User: What is the target, and where does the binder sit?

Expert: It is an ACT domain-containing protein from an unclassified Phenylobacterium, possibly a single domain of it. The binder, a nanobody, is modelled against several strands, nearby loops and a helix. Structures and outcomes here are all computed, not measured.

User: These are the sequences, numbered sequentially rather than by an antibody scheme.

Target: MADGVLPPAGPARRTFLIEAHPRGDAVLRVLGPFAVQGADIVTIESEQTPARTSIRIEAAGLDAGVAQQLARRLRALPVVIGVGLGWRALA

Starting nanobody: QVQLVESGGGLVQAGGSLRLSCAASGFTISEALPAWYRQAPGKEREWVAAINVDDGSTKYADSVKGRFTISRDNAKNTVYLQMNSLKPEDTAVYYCYVASFFYYWGQGTQVTVSA

The predicted pose of the binder on its target:
């Protein structure tokens, strides 16, 4: 081991891209599954227009399987149109 | 530069079919959440269909279920909307929408369904 402890490689965050119907409570409904999972939410961004509510949530510490399971639970919500998983580009 | 280029709209008789295409450049569609919206004259823009990136699952507005199919071709970086059994009520400008870093809209393509 070169120096004892190396920082984790790569991005520490997983981004959920969530599109929902334009309801005033869409963000609150979407946050429920994250709370149940105990996800470590780092950022929440949302934009609401008459046509859609777009929500972006970055969560830390989720492995790929847990993140996919969470995405499936989000997709089951009636308010949710769709969910994408990805990494947010910072540059 | 990000671009969404729609094609395939036109005039069609009721009961007919059209296939819309949305070619994306400047980002990878498989890392985003593509959808189709439409706007009829005098109405608000409304959601039509979406495809989930991870598992390929699809969702549709109730008014188009069973008649419309959203799909994608990752190699061509393109999203499609197959529209069958078209009705005059489907007349609208159809917009490709992609949620990614930013929220992108195409310019729209007109679909007109005559009785």
């Amino acid at each position: 081991m070169a120096d004892g402890v190396l920082p984790p490689a790569g991005p520490a965050r997983r981004t959920f891209l969530i599109e929902a119907h334009p309801r005033g409570d869409a963000v609150l409904r979407v946050l429920g599954p994250f709370a149940v999972q105990g996800a470590d939410i780092v950022t929440i961004e949302s934009e609401q227009t008459p046509a859609r509510t777009s929500i972006r949530i970055e969560a830390a510490g989720l492995d790929a399987g847990v993140a996919q399971q969470l995405a499936r639970r989000l997709r089951a919500l009636p308010v949710v149109i769709g969910v994408g998983l990805g990494w947010r580009a910072l540059a | 530069q990000v671009q969404l280029v729609e094609s395939g709209g036109g005039l069609v008789q009721a009961g007919g079919s059209l296939r819309l295409s949305c070619a994306a450049s400047g980002f990878t569609i498989s890392e985003a959440l593509p959808a189709w919206y439409r706007q009829a004259p005098g109405k608000e823009r409304e959601w039509v269909a979406a495809i989930n990136v991870d598992d390929g699952s699809t969702k549709y507005a109730d008014s188009v279920k069973g008649r419309f199919t959203i799909s994608r071709d990752n190699a061509k970086n393109t999203v499609y909307l197959q529209m069958n059994s078209l009705k005059p009520e489907d007349t609208a400008v159809y917009y490709c929408y992609v949620a990614s870093f930013f929220y992108y809209w195409g310019q729209g393509t007109q679909v007109t369904v005559s009785a």

What does D55E/A99R/S100T/Y103M do to the nanobody?

Expert: Computed binding goes up, and this mutant becomes the parent sequence. In CDR3, Ala99 only packed against target Glu19. Arg99 adds a salt bridge to it, packs on Leu17 and hydrogen-bonds to the Ile18 and Ile55 backbones. That plausibly outweighs the losses, though no edit is isolated: binder position 55 gives up its salt bridge to target Arg75, positions 100 and 101 their backbone hydrogen bonds to Arg56, and position 103 its packing on Glu47 and Arg52.

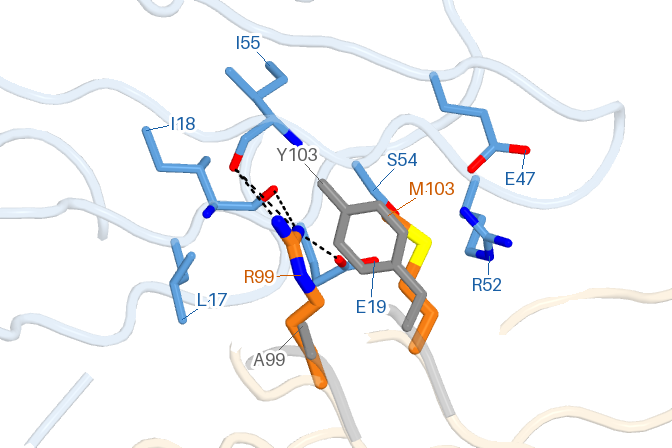
A99R and Y103M near target Leu17, Glu19, Arg52 and Ser54, with old side chains gray, new ones orange and target residues blue. Throughout, dashed lines are the polar contacts of just the one model drawn; the discussion ignores those that don't recur across predictions.

User: What about E31I/A50S/D54N/Y97H?

Expert: The predicted effect is strongly negative, with no reliable pose. In the parent sequence, binder Asp54 pairs with target Arg75 and binder Tyr97 hydrogen-bonds to target Glu19 and Ser54, while binder Glu31 and Ala50 merely graze the target. This mutant cannot show which edit matters.

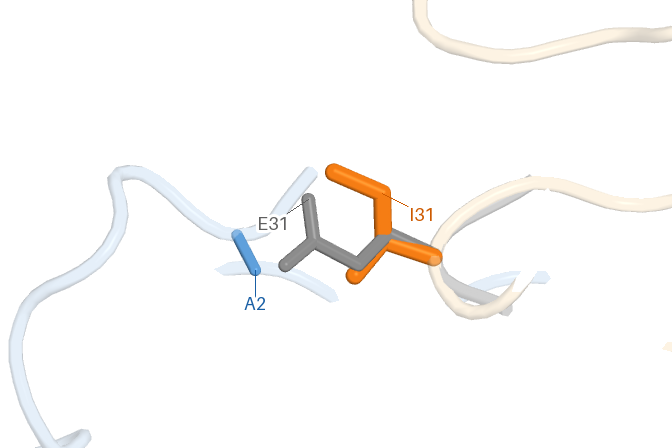
E31I near target Ala2, with the mutant laid onto the earlier pose.

User: And E31D?

Expert: Computed binding is essentially unchanged, so the parent sequence stays. Glu31 in CDR1 only brushes target Ala2, and the shorter aspartate keeps the charge without making a lasting contact.

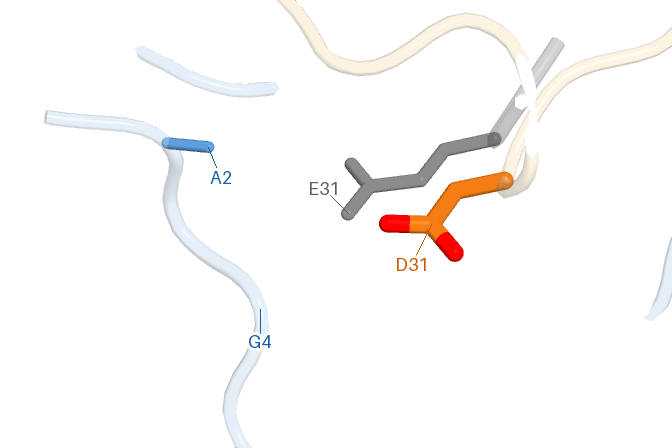
E31D near target Ala2 and Gly4.

User: How does E31S/A50V/R99L/F101G fare?

Expert: It is predicted to destabilize the complex severely, leaving no trustworthy pose. Leucine cannot reproduce binder Arg99's salt bridge and hydrogen bonds, and glycine removes the ring that binder Phe101 lays on target Arg56 and Arg88. Either could contribute, as could the other edits.

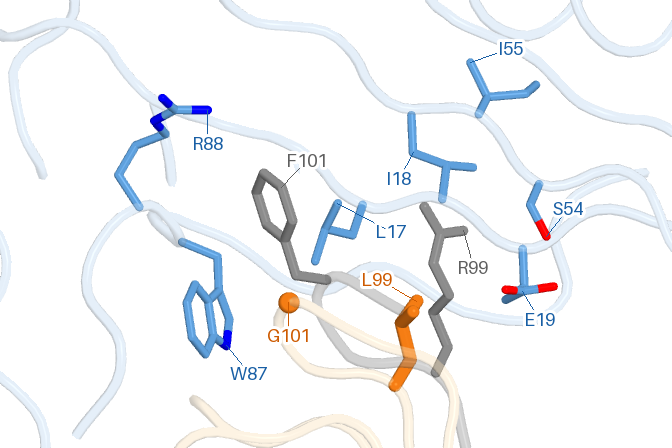
R99L and F101G near target Leu17, Glu19 and Arg88.

User: What happens with L33Y?

Expert: Computed binding goes down sharply, and the nanobody cannot be placed with confidence. Leu33 in CDR1 packs against target Glu19, Gly82 and Val83, a spot that may be too tight for a large ring bearing a hydroxyl.

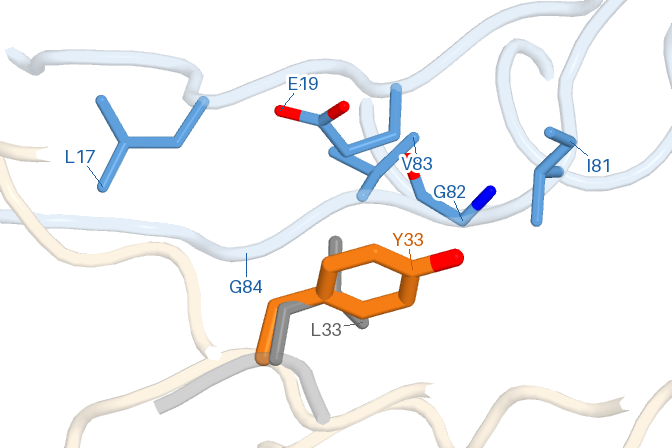
L33Y near target Glu19, Gly82 and Val83.

User: And E31I by itself?

Expert: The predicted effect is heavily negative, again without a dependable pose. Binder Glu31's faint contact with target Ala2 does not explain this. Since aspartate is tolerated, charge or polarity may matter here. This edit alone could also account for the result of E31I/A50S/D54N/Y97H.

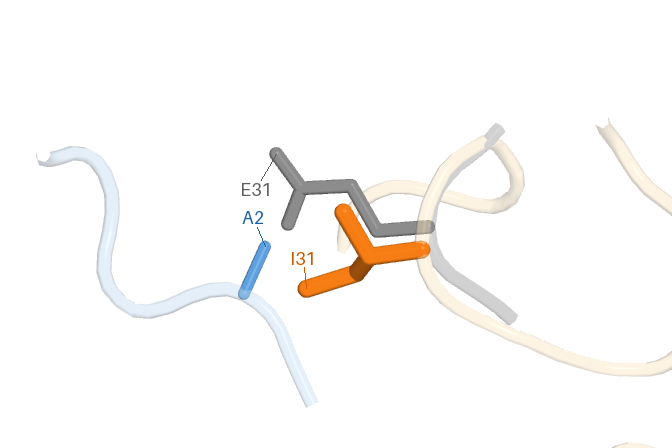
E31I alone near target Ala2, overlaid on the earlier pose.

User: What does I29V/L33F/R99L/T100V do?

Expert: Computed binding goes far down, and no convincing pose emerges. Binder Ile29 and Thr100 have little or no target contact, so suspicion falls on binder Leu33 and Arg99, which both meet target Glu19 in the parent sequence. Their effects are not separated here.

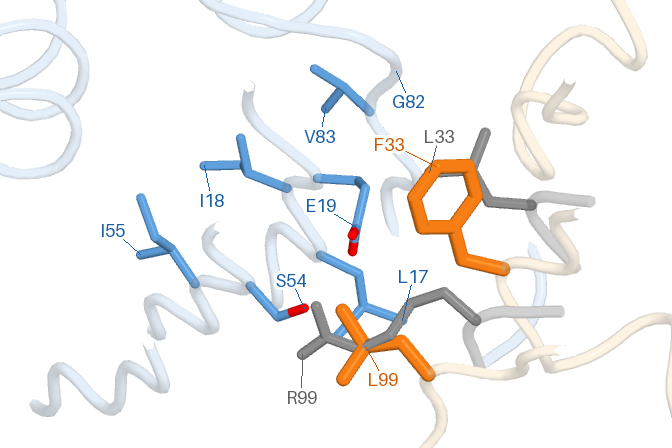
R99L and L33F near target Leu17, Glu19, Gly82 and Val83.

User: How about L33F/S57N/Y97E/R99F?

Expert: This mutant is predicted to destabilize the complex greatly, and its placement is uncertain. Binder Ser57 only skims target Arg75. The likelier trouble is around target Glu19, which would lose the positive charge of binder Arg99 and face a potentially repulsive glutamate in place of binder Tyr97.

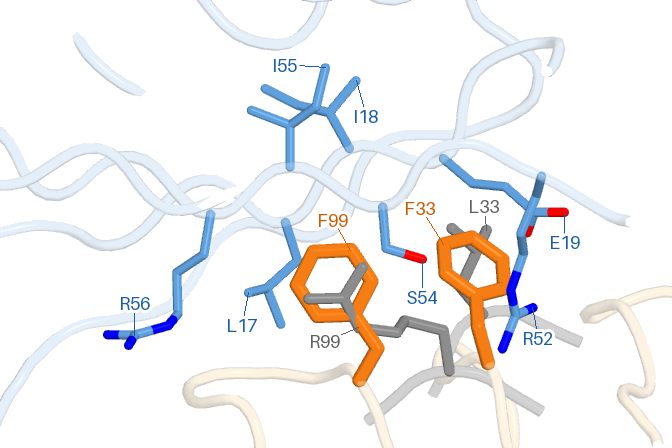
R99F and L33F near target Leu17, Glu19 and Arg52.

User: What does Y97Q do?

Expert: Computed binding goes down steeply. Tyr97 in CDR3 hydrogen-bonds to target Glu19 and Ser54 and packs on Glu19 and Arg52, whereas glutamine hardly reaches Glu19. Binder Met103 also loses its packing on target Ser54. Polarity alone apparently cannot replace the ring and its hydroxyl.

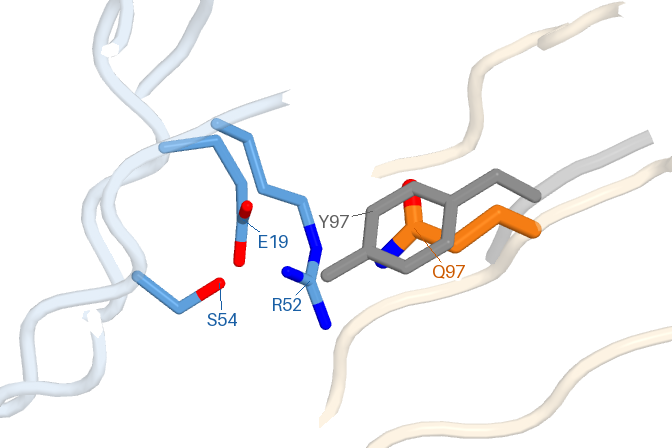
Y97Q near target Glu19, Arg52 and Ser54.

User: And F101L?

Expert: It is predicted to stabilize the complex and is carried forward as the parent sequence. Phe101 in CDR3 packed on target Arg56 and Arg88, while leucine only lightly touches Thr15, Leu17 and Arg56. The contacts do not explain the gain, but the ring appears dispensable.

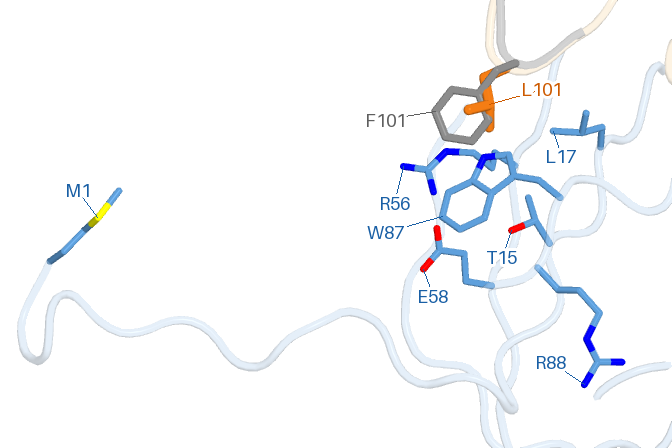
F101L near target Thr15, Leu17, Arg56 and Arg88.

User: What about M103Y?

Expert: The predicted effect is neutral, so Met103 stays. Restoring this CDR3 tyrosine adds target Glu47 to methionine's contacts with Arg52 and Ser54, but binder Tyr37 stops packing on target Arg52. The changes may cancel.

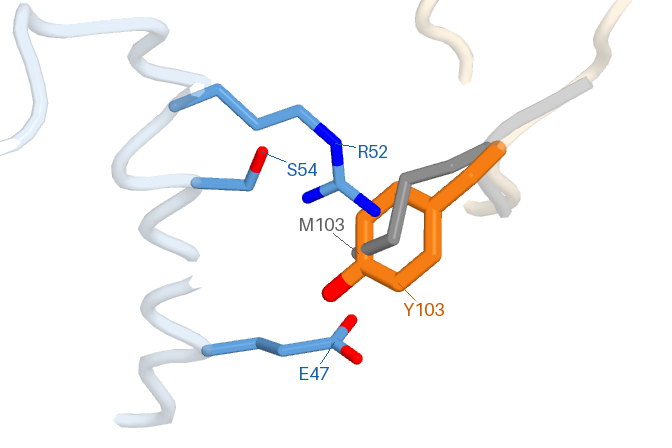
M103Y near target Glu47, Arg52 and Ser54.

User: How does Y97R fare?

Expert: Computed binding goes down. Binder Arg97 packs on target Glu19 and forms a salt bridge with it, but lacks tyrosine's contacts with Arg52 and Ser54. Binder Met103 also leaves target Ser54. A matching charge seems to compensate only partly for the ring.

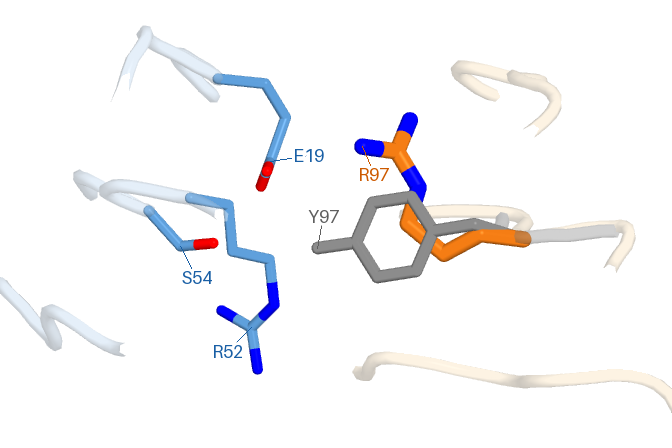
Y97R near target Glu19, Arg52 and Ser54.

User: And R99Q?

Expert: The predicted effect is strongly negative, with no credible pose. Glutamine can hydrogen-bond, but it is neutral and shorter than binder Arg99. Pairing with target Glu19 while reaching the Ile18 and Ile55 backbones probably takes arginine's charge and length.

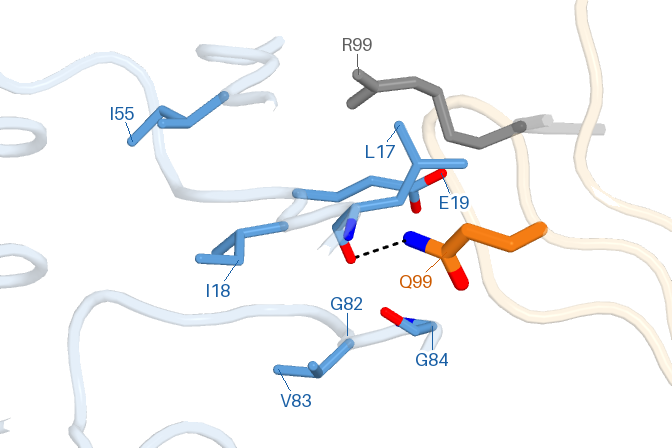
R99Q near target Leu17, Ile18, Glu19 and Ile55.

User: What does D54N do alone?

Expert: It is predicted to destabilize the complex. Asp54 in CDR2 forms a salt bridge with target Arg75, while the similarly sized asparagine just grazes Leu85. Binder Val53 gains a backbone hydrogen bond to target Arg75 and packing on Gly84, apparently too little to replace the charge pair.

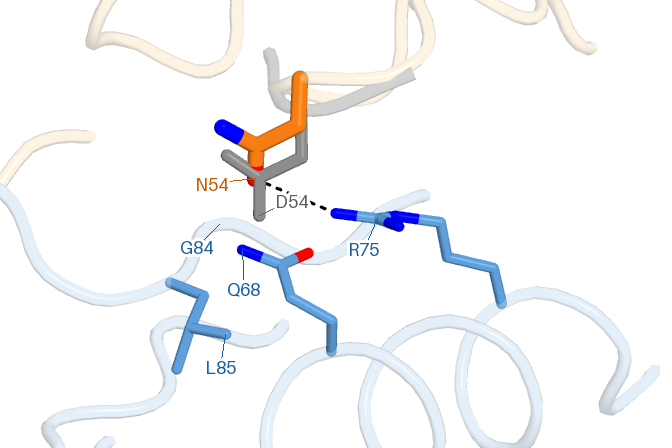
D54N near target Arg75, Gly84 and Leu85.

User: And L33F alone?

Expert: Computed binding goes down. In this parent sequence, binder Leu33 packs on target Gly82 and Val83. Phenylalanine keeps Gly82 and reaches Glu19 and Ile81 but loses Val83, while binder Trp105 gains contact with target Arg52. Together with L33Y, this suggests that aromatic rings fit here less well than leucine.

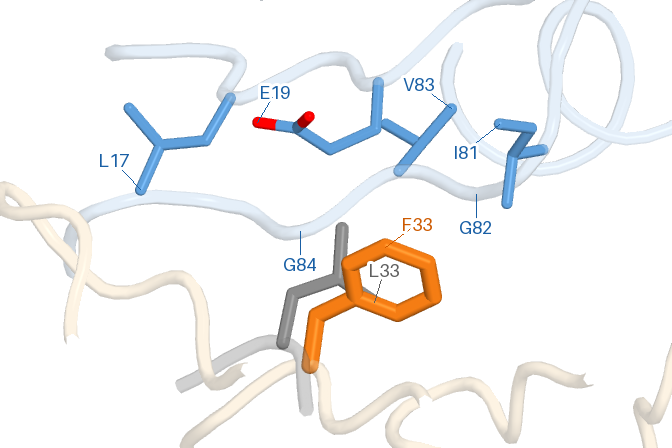
L33F near target Glu19, Ile81, Gly82 and Val83.

User: What happens with V53P?

Expert: The predicted effect is positive, and the edit is kept. Val53 in CDR2 only brushed target Val83 and Gly84. Proline packs on Gly84, and binder Asp54 now also packs on target Arg75. The rigid ring may hold the loop in a suitable shape.

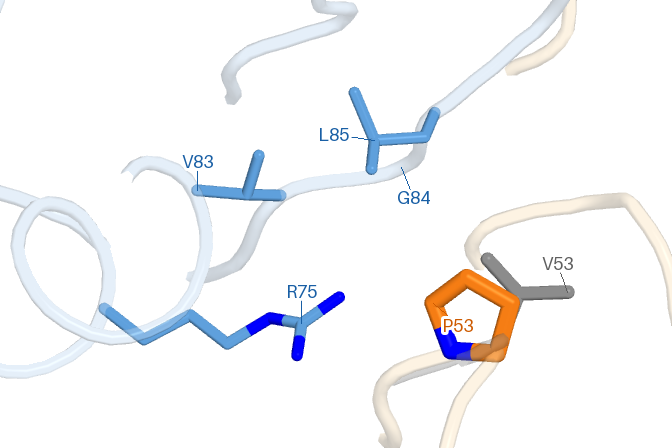
V53P near target Arg75, Val83 and Gly84.

User: Which design comes out best overall?

Expert: The one carrying V53P/D55E/A99R/S100T/F101L/Y103M. Its computed binding is far above the starting nanobody's, and its interface is predicted with confidence.

Final nanobody: QVQLVESGGGLVQAGGSLRLSCAASGFTISEALPAWYRQAPGKEREWVAAINPDEGSTKYADSVKGRFTISRDNAKNTVYLQMNSLKPEDTAVYYCYVRTLFMYWGQGTQVTVSA

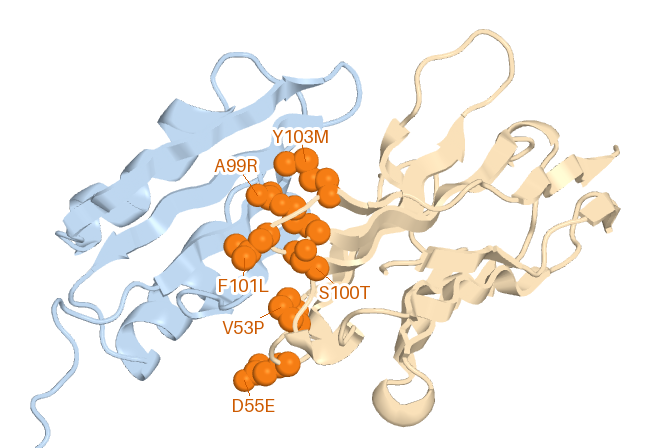
The final complex, with the target pale blue, the binder pale orange and side chains that differ from the start as orange spheres.

User: So what does this target want from a binder?

Expert: The predictions favor surrounding target Glu19 with an arginine at binder position 99, for charge and backbone hydrogen bonds, a tyrosine at 97 that also reaches target Arg52 and Ser54, and a leucine at 33 against target Gly82 and Val83. In CDR2 they favor proline at 53 against target Gly84 and aspartate at 54 facing target Arg75.

In the final model, binder Glu55 also pairs with target Arg72, and binder Tyr37, Trp47, Asn52 and Lys59 add packing or hydrogen bonds, though none is tested alone. Leucine is preferred to phenylalanine at binder position 101, and 103 accepts methionine or tyrosine.

The predictions argue against aromatic rings at binder position 33, replacing the tyrosine at 97, removing the charge at 54 or 99, and putting isoleucine at 31, where either acidic residue serves despite making almost no contact.